User: How can a minibinder grip a site that mixes exposed strand backbone with greasy and polar side chains? The target is a YCII-related domain-containing protein.

Target sequence: MTEYLVLLPSPEARYATATDQEKQDLHTAHTEFVQLLAERGHKMTGGAQLTPSPMARVVRGTSLDDVTLTDGPFAESAEQVAGYYLVESDDVEDLARVCGRLLATPFHPAVEIRPTVGM

Starting binder: QSLLDLRLAKRRAKRRLQEIDEGIDEGEAPLAFLYGLVLGAIVMAGFNDEVREELYEKASIFIPITDKQEFKRKLREFIPSV

Folding the sequences together gives this model.
């Protein structure tokens, strides 16, 4: 199996206006995504939700002794990574089809799947 | 895996799972992400492959859960079973 990082960009301004029903539908979509992964032979090995992008810290500098931090995301964008999953899979095309369950919500306009290096 | 290494891995996993349990009410994250954190605790603990796979199989109890209070109850049951 190959390990993939599944990145979940989301429009933060749109989420800020989400109704309770829209939030519940999003939660259901994520639960069904995990169920579909397991049913179709993909193996989830991790994941987490991220805090909103204002909580980010960008570190710049040249060395351990030359570091500066700034608040906010690395790049200003309407879409910011809201979470991720780690998934082992033998069939990336089917993994992409399962990600379609998340695309059926207004809060994940795209999903990025990228293999990890080193195993 | 030595008996000492196994004890240390269990302690690391249980501590991380307890931190997840203590923080579960502070957010509104989909339960799928909480399941992701549980899996991460298993991966990072340092179990050998056989024990890790057994724990993954046990952790499948979280997959059907749609209710946060049920997730919390199952997590509290899962921790001592590690």

Model: It has to cover the nonpolar surface while giving buried polar groups hydrogen-bond partners. Every structure here is modelled, so each effect on binding is a prediction rather than a measurement. Swapped residues are the binder's, and the residues they touch are the target's. Each design is compared with the reference, the best so far.

User: Gly36, in helix 2, shares a backbone hydrogen bond with target Gly47. Would p.Gly36Glu be a step backward?

Model: Yes, predicted binding worsens sharply, and no reliable complex emerges. Glutamate probably cannot fit its bulk and charge so close to the strand.

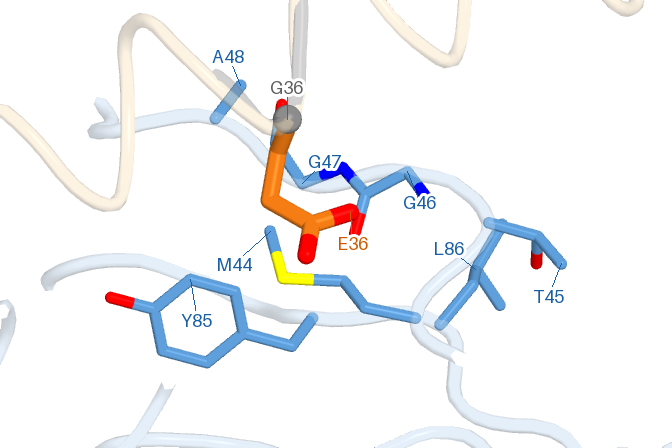
p.Gly36Glu overlaid on the reference pose near target Gly47 and Tyr85, with the old side chain gray, the new orange and target residues blue. Each close-up shows one of several predicted models, with close polar atoms joined by dashes; a bond that most other predictions lack is treated as absent in the text.

User: Leu39, a turn along, rests against target Met44, Thr45 and Gly46. Does p.Leu39His make a better binder?

Model: No, a far worse one is predicted, with no dependable placement. A flat, polar ring likely matches this patch poorly.

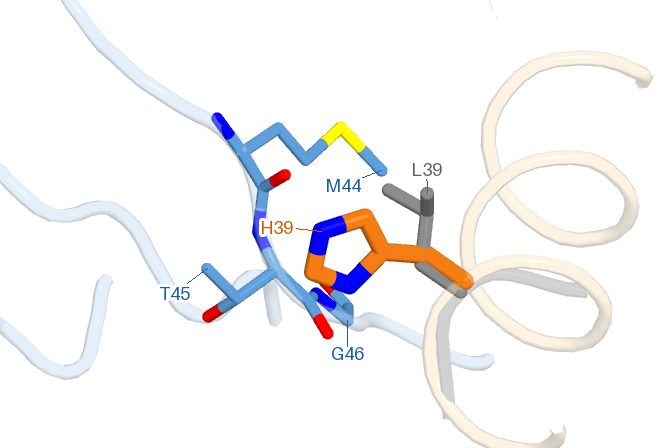
p.Leu39His overlaid on the reference pose beside target Met44, Thr45 and Gly46.

User: Tyr56, in helix 3, lies against target Lys43. How should p.Tyr56Ser rank?

Model: Far below the reference in predicted binding. The pose becomes uncertain, perhaps because serine cannot cover lysine's hydrocarbon stem.

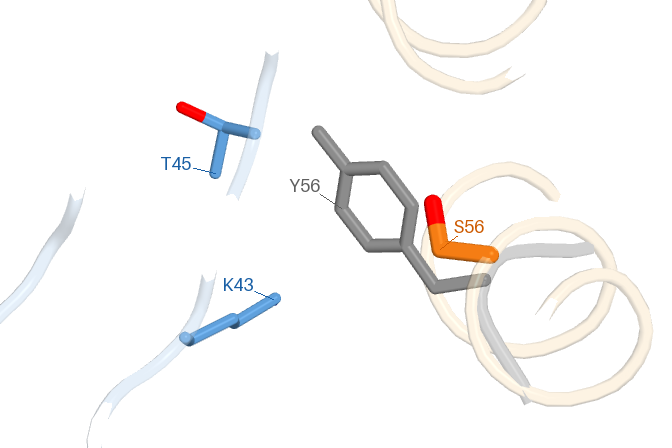
p.Tyr56Ser on the reference pose, with target Lys43 and Thr45.

User: Ile63, in helix 3, meets Val34, Gln35 and Ala38 on a target helix. Is it true that p.Ile63Trp leaves binding unaffected?

Model: Yes, predicted binding is essentially unaffected. Tryptophan keeps Val34 and Gln35 but loses Ala38, while binder Ile65 reaches target Thr31, possibly an even trade. Ile63 stays.

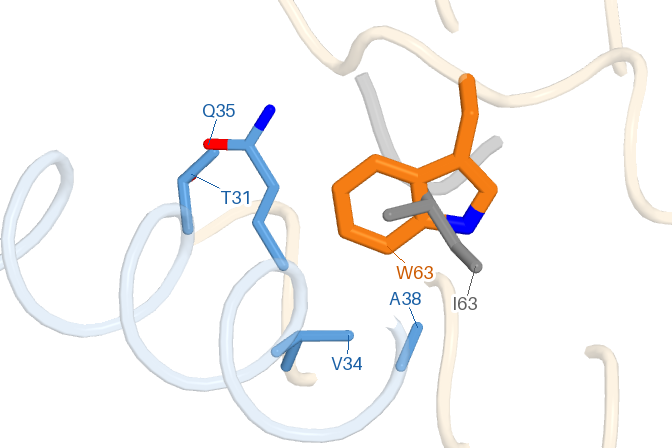
p.Ile63Trp beside target Thr31, Val34, Gln35 and Ala38.

User: In helix 2, Phe33 nestles among target Leu8, His30, Ala48, Gln49, Gly83 and Tyr85, and Gly40 grazes Thr45. Tyr56 covers Lys43. Would p.Phe33Leu/p.Gly40Leu/p.Tyr56Asn be a setback?

Model: Yes, a large predicted one, without a credible pose. Losing both aromatic rings or crowding the strand could be responsible.

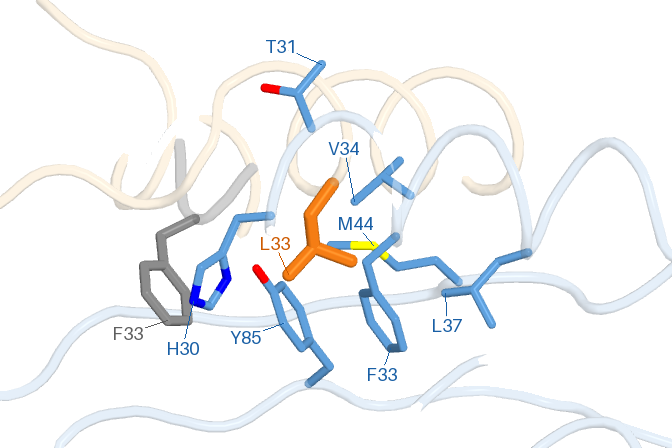
p.Phe33Leu on the reference pose, with target His30, Val34 and Tyr85.

User: Glu28, in the loop, has a backbone hydrogen bond with target His27. Does p.Glu28Asn improve the binder?

Model: No, it is predicted to be much worse, with no settled pose. That contact doesn't readily explain it, since asparagine has the same backbone.

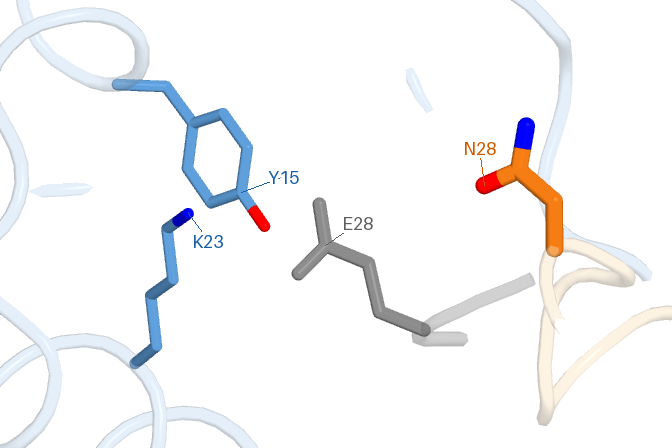
p.Glu28Asn on the reference pose, with target Tyr15 and Lys23.

User: Ala32, early in helix 2, touches target His30 and Tyr85. Where does p.Ala32Pro rank?

Model: Level with the reference in predicted binding. Proline adds target Thr31 and Val34, but binder Gly36 loses its hydrogen bond to Gly47, which may cancel the gain. Ala32 stays.

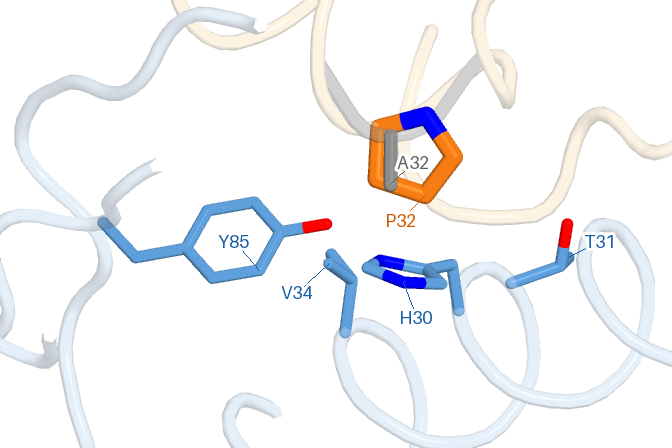
p.Ala32Pro among target His30, Thr31, Val34 and Tyr85.

User: Would p.Phe33Ile, in the pocket lined by target Leu8, His30 and Tyr85, leave binding unaffected?

Model: No, computed binding drops steeply, and the binder cannot be placed reliably. Short, branched isoleucine probably cannot fill the space the ring occupies.

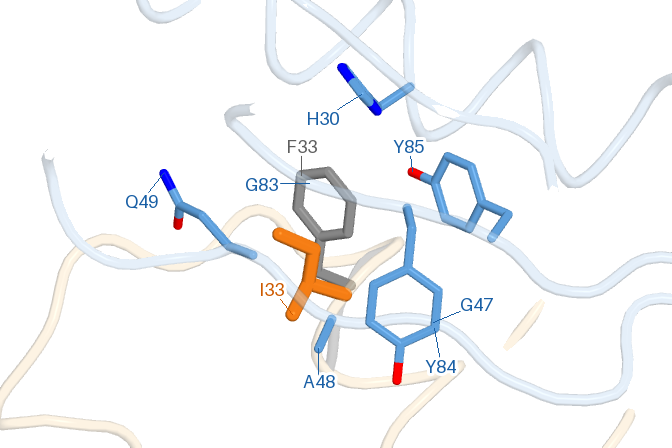
p.Phe33Ile on the reference pose, with target His30, Gln49 and Tyr85.

User: Leu37, in helix 2, touches target Ala48 and shares a backbone hydrogen bond with Gly47. Would p.Leu37Glu be a step backward?

Model: No, a large predicted step forward, and it becomes the reference. Both contacts persist, so they don't explain the gain. Glutamate may better suit a partly exposed position.

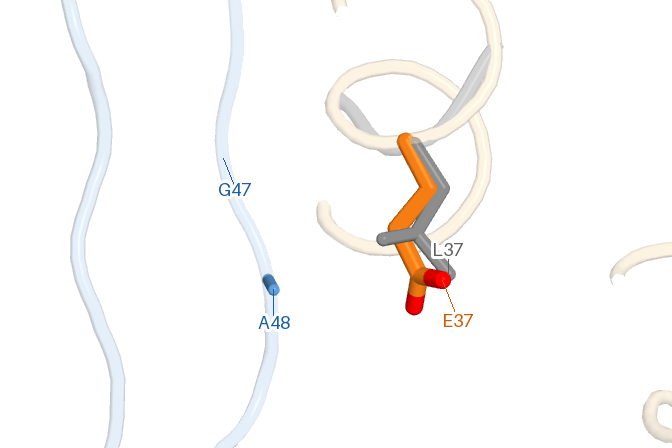
p.Leu37Glu beside target Gly47 and Ala48.

User: Pro30, in the loop, leans on target His27 and His30. Does p.Pro30Tyr make a better binder?

Model: No, a much worse one by prediction, lacking a trustworthy pose. Tyrosine may be too large, or fail to hold the loop's shape.

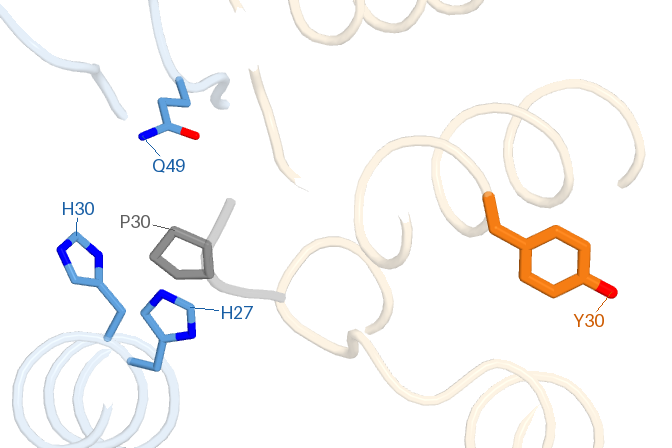
p.Pro30Tyr on the reference pose, with target His27, His30 and Gln49.

User: How should the smaller p.Pro30Ala, beside the same histidines, rank?

Model: Far below the reference in predicted binding, again without a clear pose. With large and small replacements both losing, proline's rigid ring seems to be what matters.

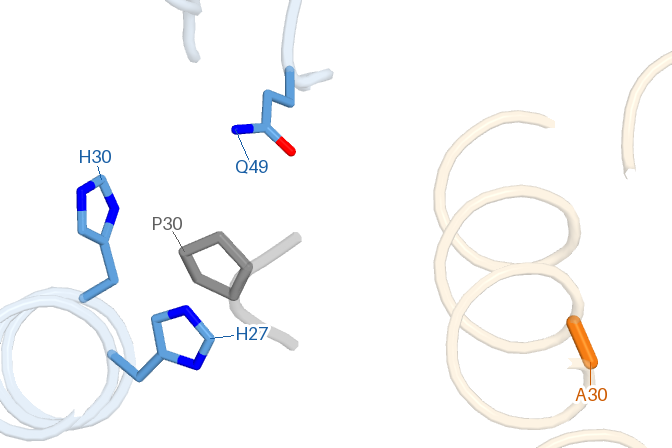
p.Pro30Ala on the reference pose, near target His27 and His30.

User: Phe33 fills its pocket, Glu37 meets target Gly47 and Ala48, and Leu39 touches Met44 and Thr45. Is binding unaffected by p.Phe33Arg/p.Glu37Phe/p.Leu39Tyr?

Model: No, predicted binding falls heavily, and no convincing complex forms. Burying arginine's charge is a plausible cause, though no swap is isolated.

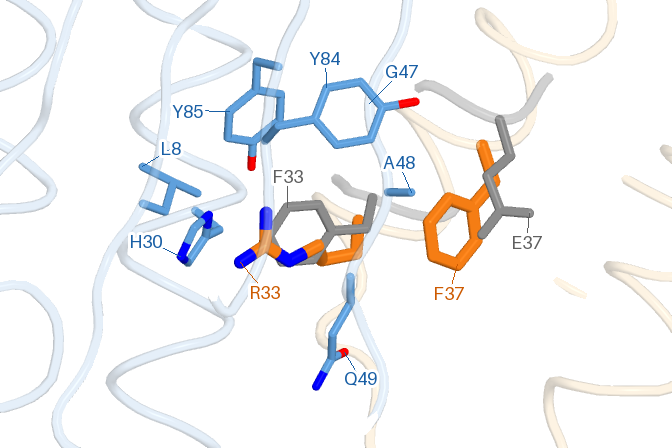
p.Phe33Arg/p.Glu37Phe with target Leu8, His30, Ala48 and Tyr85.

User: Would p.Ala32Lys, where alanine touches target His30 and Tyr85, set the binder back?

Model: Yes, modelled binding worsens greatly, leaving the pose unresolved. Compact proline is tolerated here, so lysine's length or charge is the likely trouble.

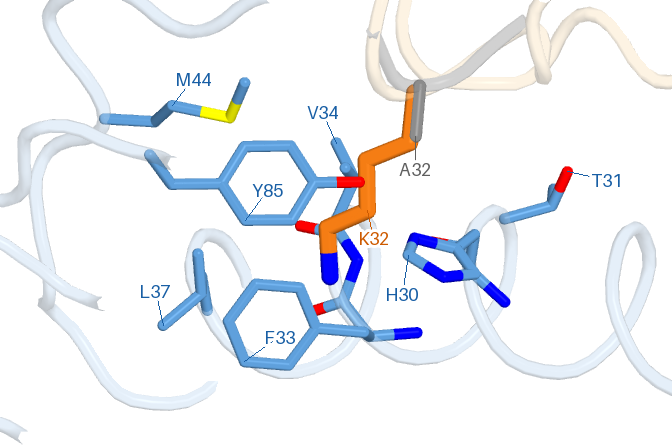
p.Ala32Lys on the reference pose, with target His30, Val34 and Tyr85.

User: Ala32 and Phe33 both touch target His30 and Tyr85, while Tyr56 covers Lys43 and now hydrogen-bonds to the Met44 backbone. Does p.Ala32Ile/p.Phe33Ile/p.Tyr56Glu improve binding?

Model: No, predicted binding is far weaker, with no secure placement. The p.Phe33Ile swap loses badly alone and could suffice to explain this.

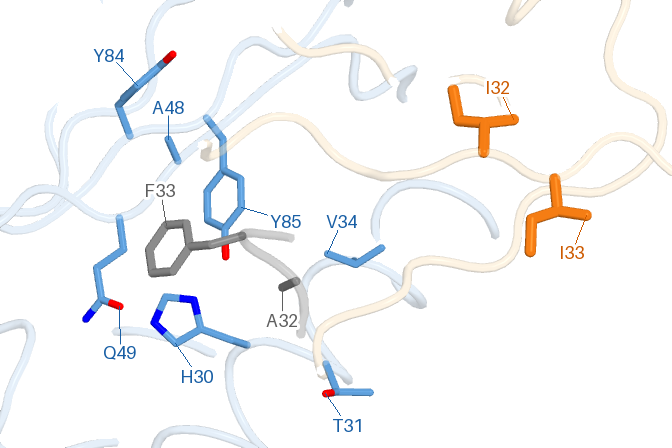
p.Ala32Ile/p.Phe33Ile on the reference pose, with target His30, Gln49 and Tyr85.

User: Ala29, in the loop, touches target Gln49. How should p.Ala29Gly rank?

Model: Above the reference in predicted binding, so it is carried forward with Glu37. A backbone hydrogen bond to Gln49 replaces the packing, perhaps because glycine lets the loop bend more freely.

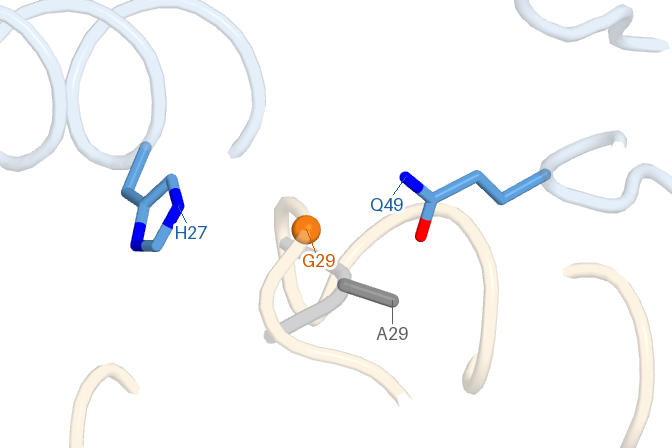
p.Ala29Gly beside target His27 and Gln49.

User: Leu39 still rests on target Met44 and Thr45. Is it true that p.Leu39Phe makes no difference?

Model: No, expected binding drops sharply. Phenylalanine keeps Thr45 but loses Met44, although binder Val43 gains contact with Thr45. Together with the histidine result, this suggests leucine's shape matters beyond its greasiness.

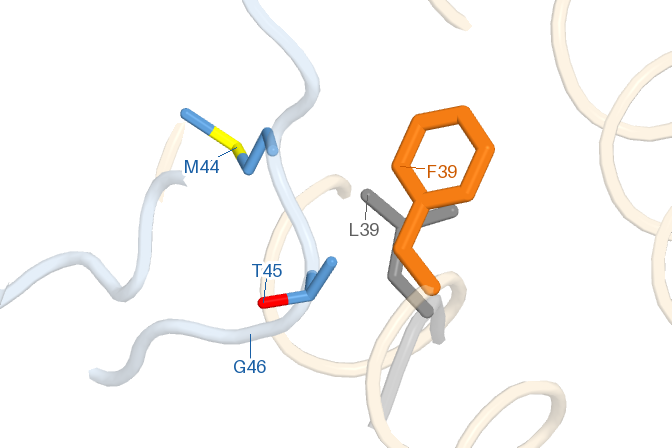
p.Leu39Phe against target Met44, Thr45 and Gly46.

User: Glu37 meets target Gly47 and Ala48, Gly40 skims Thr45 and Gly46, and Tyr56 holds Lys43 and Met44. Would p.Glu37Thr/p.Gly40Gln/p.Tyr56Asp be a step backward?

Model: Yes, predicted binding worsens severely, and the pose is unreliable. Losing tyrosine may contribute, as the serine variant suggests, but the effects cannot be separated.

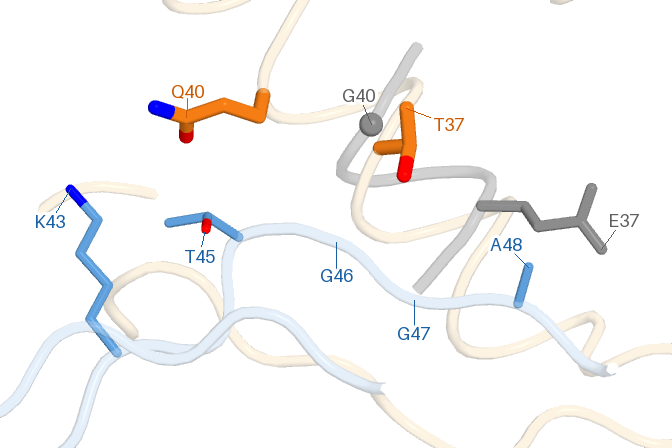
p.Glu37Thr/p.Gly40Gln on the reference pose, along target Thr45 to Ala48.

User: Phe33 occupies its pocket, Gly36 bonds to target Gly47, and Val43, in helix 2, brushes Thr45. Does p.Phe33Leu/p.Gly36Ser/p.Val43Tyr make a better binder?

Model: No, a far worse one is predicted. Leu33 retains only Gln49 and Tyr85. Ser36 keeps the bond and presses against Gly46, Gly47 and Tyr85, while Tyr43 hardly reaches Thr45. Binder Ala32 loses Tyr85, and binder Tyr56 its bond to Met44. An underfilled pocket is a likely, unproven cause.

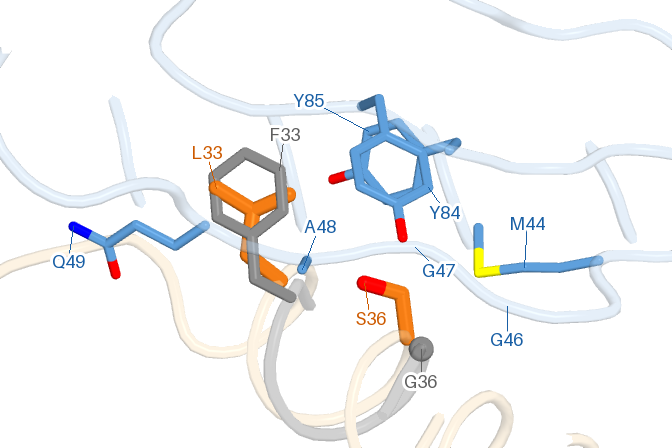
p.Phe33Leu/p.Gly36Ser with target Gly46, Gly47, Gln49 and Tyr85.

User: Asp21 in helix 1 and Gly27 in the loop have no lasting target contact, while Gly36 bonds to Gly47. How should p.Asp21Tyr/p.Gly27Phe/p.Gly36Ala rank?

Model: Above the reference in predicted binding, and all three swaps are kept. Phe27 lies against Gln49, Ala36 fits against Gly46, Gly47 and Tyr85, and binder Val43 engages Thr45. Tyr21 finds no steady partner. The backbone hydrogen bonds of binder positions 28, 36 and 37 disappear, as does Ala32's contact with Tyr85. New packing presumably outweighs these losses, but no single swap can take the credit.

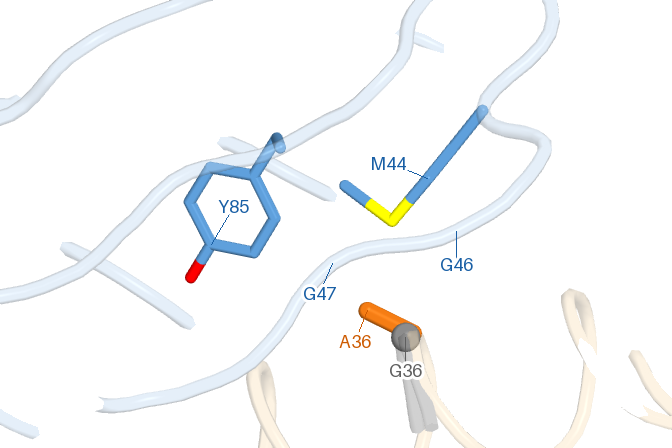
p.Gly36Ala with target Met44, Gly46, Gly47 and Tyr85.

User: Which design is best overall?

Model: The one carrying p.Asp21Tyr/p.Gly27Phe/p.Ala29Gly/p.Gly36Ala/p.Leu37Glu. It is predicted to bind far better than the start, with a confidently modelled interface.

Final binder: QSLLDLRLAKRRAKRRLQEIYEGIDEFEGPLAFLYAEVLGAIVMAGFNDEVREELYEKASIFIPITDKQEFKRKLREFIPSV

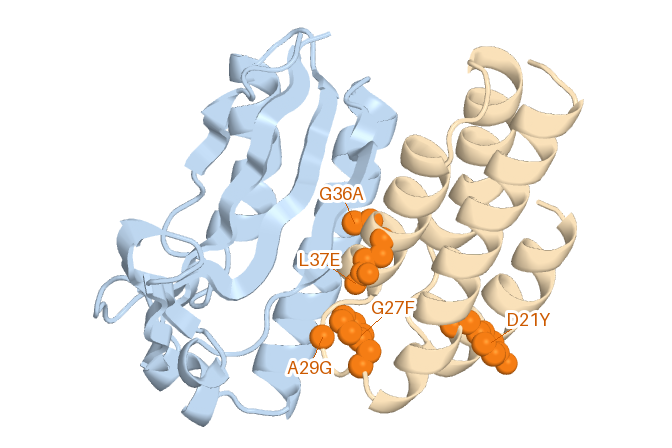
The whole final complex, with the target pale blue, the binder pale orange and side chains that differ from the start as orange spheres.

User: What does this target want from a binder?

Model: The predictions favor a helix lying close along the target strand from Met44 to Gln49. On the binder, aromatic Phe33 fills the pocket, aliphatic Leu39 covers target Met44 and Thr45, and Tyr56 lays its ring on target Lys43 while bonding to the Met44 backbone. Binder Tyr35 packs against target Val34 and Met44, and binder Glu53 forms a salt bridge with Lys43, though neither is varied.

They also favor compact residues at binder positions 32 and 36, glutamate over leucine at 37, and a loop with Glu28, flexible Gly29 and rigid Pro30. Position 63 accepts isoleucine or tryptophan. Support for Phe27, Ala36 and keeping Gly40 comes only from combined swaps.

The predictions argue against long charged side chains at binder positions 32 and 36, rings at 39, and giving up the rings of Pro30, Phe33 or Tyr56.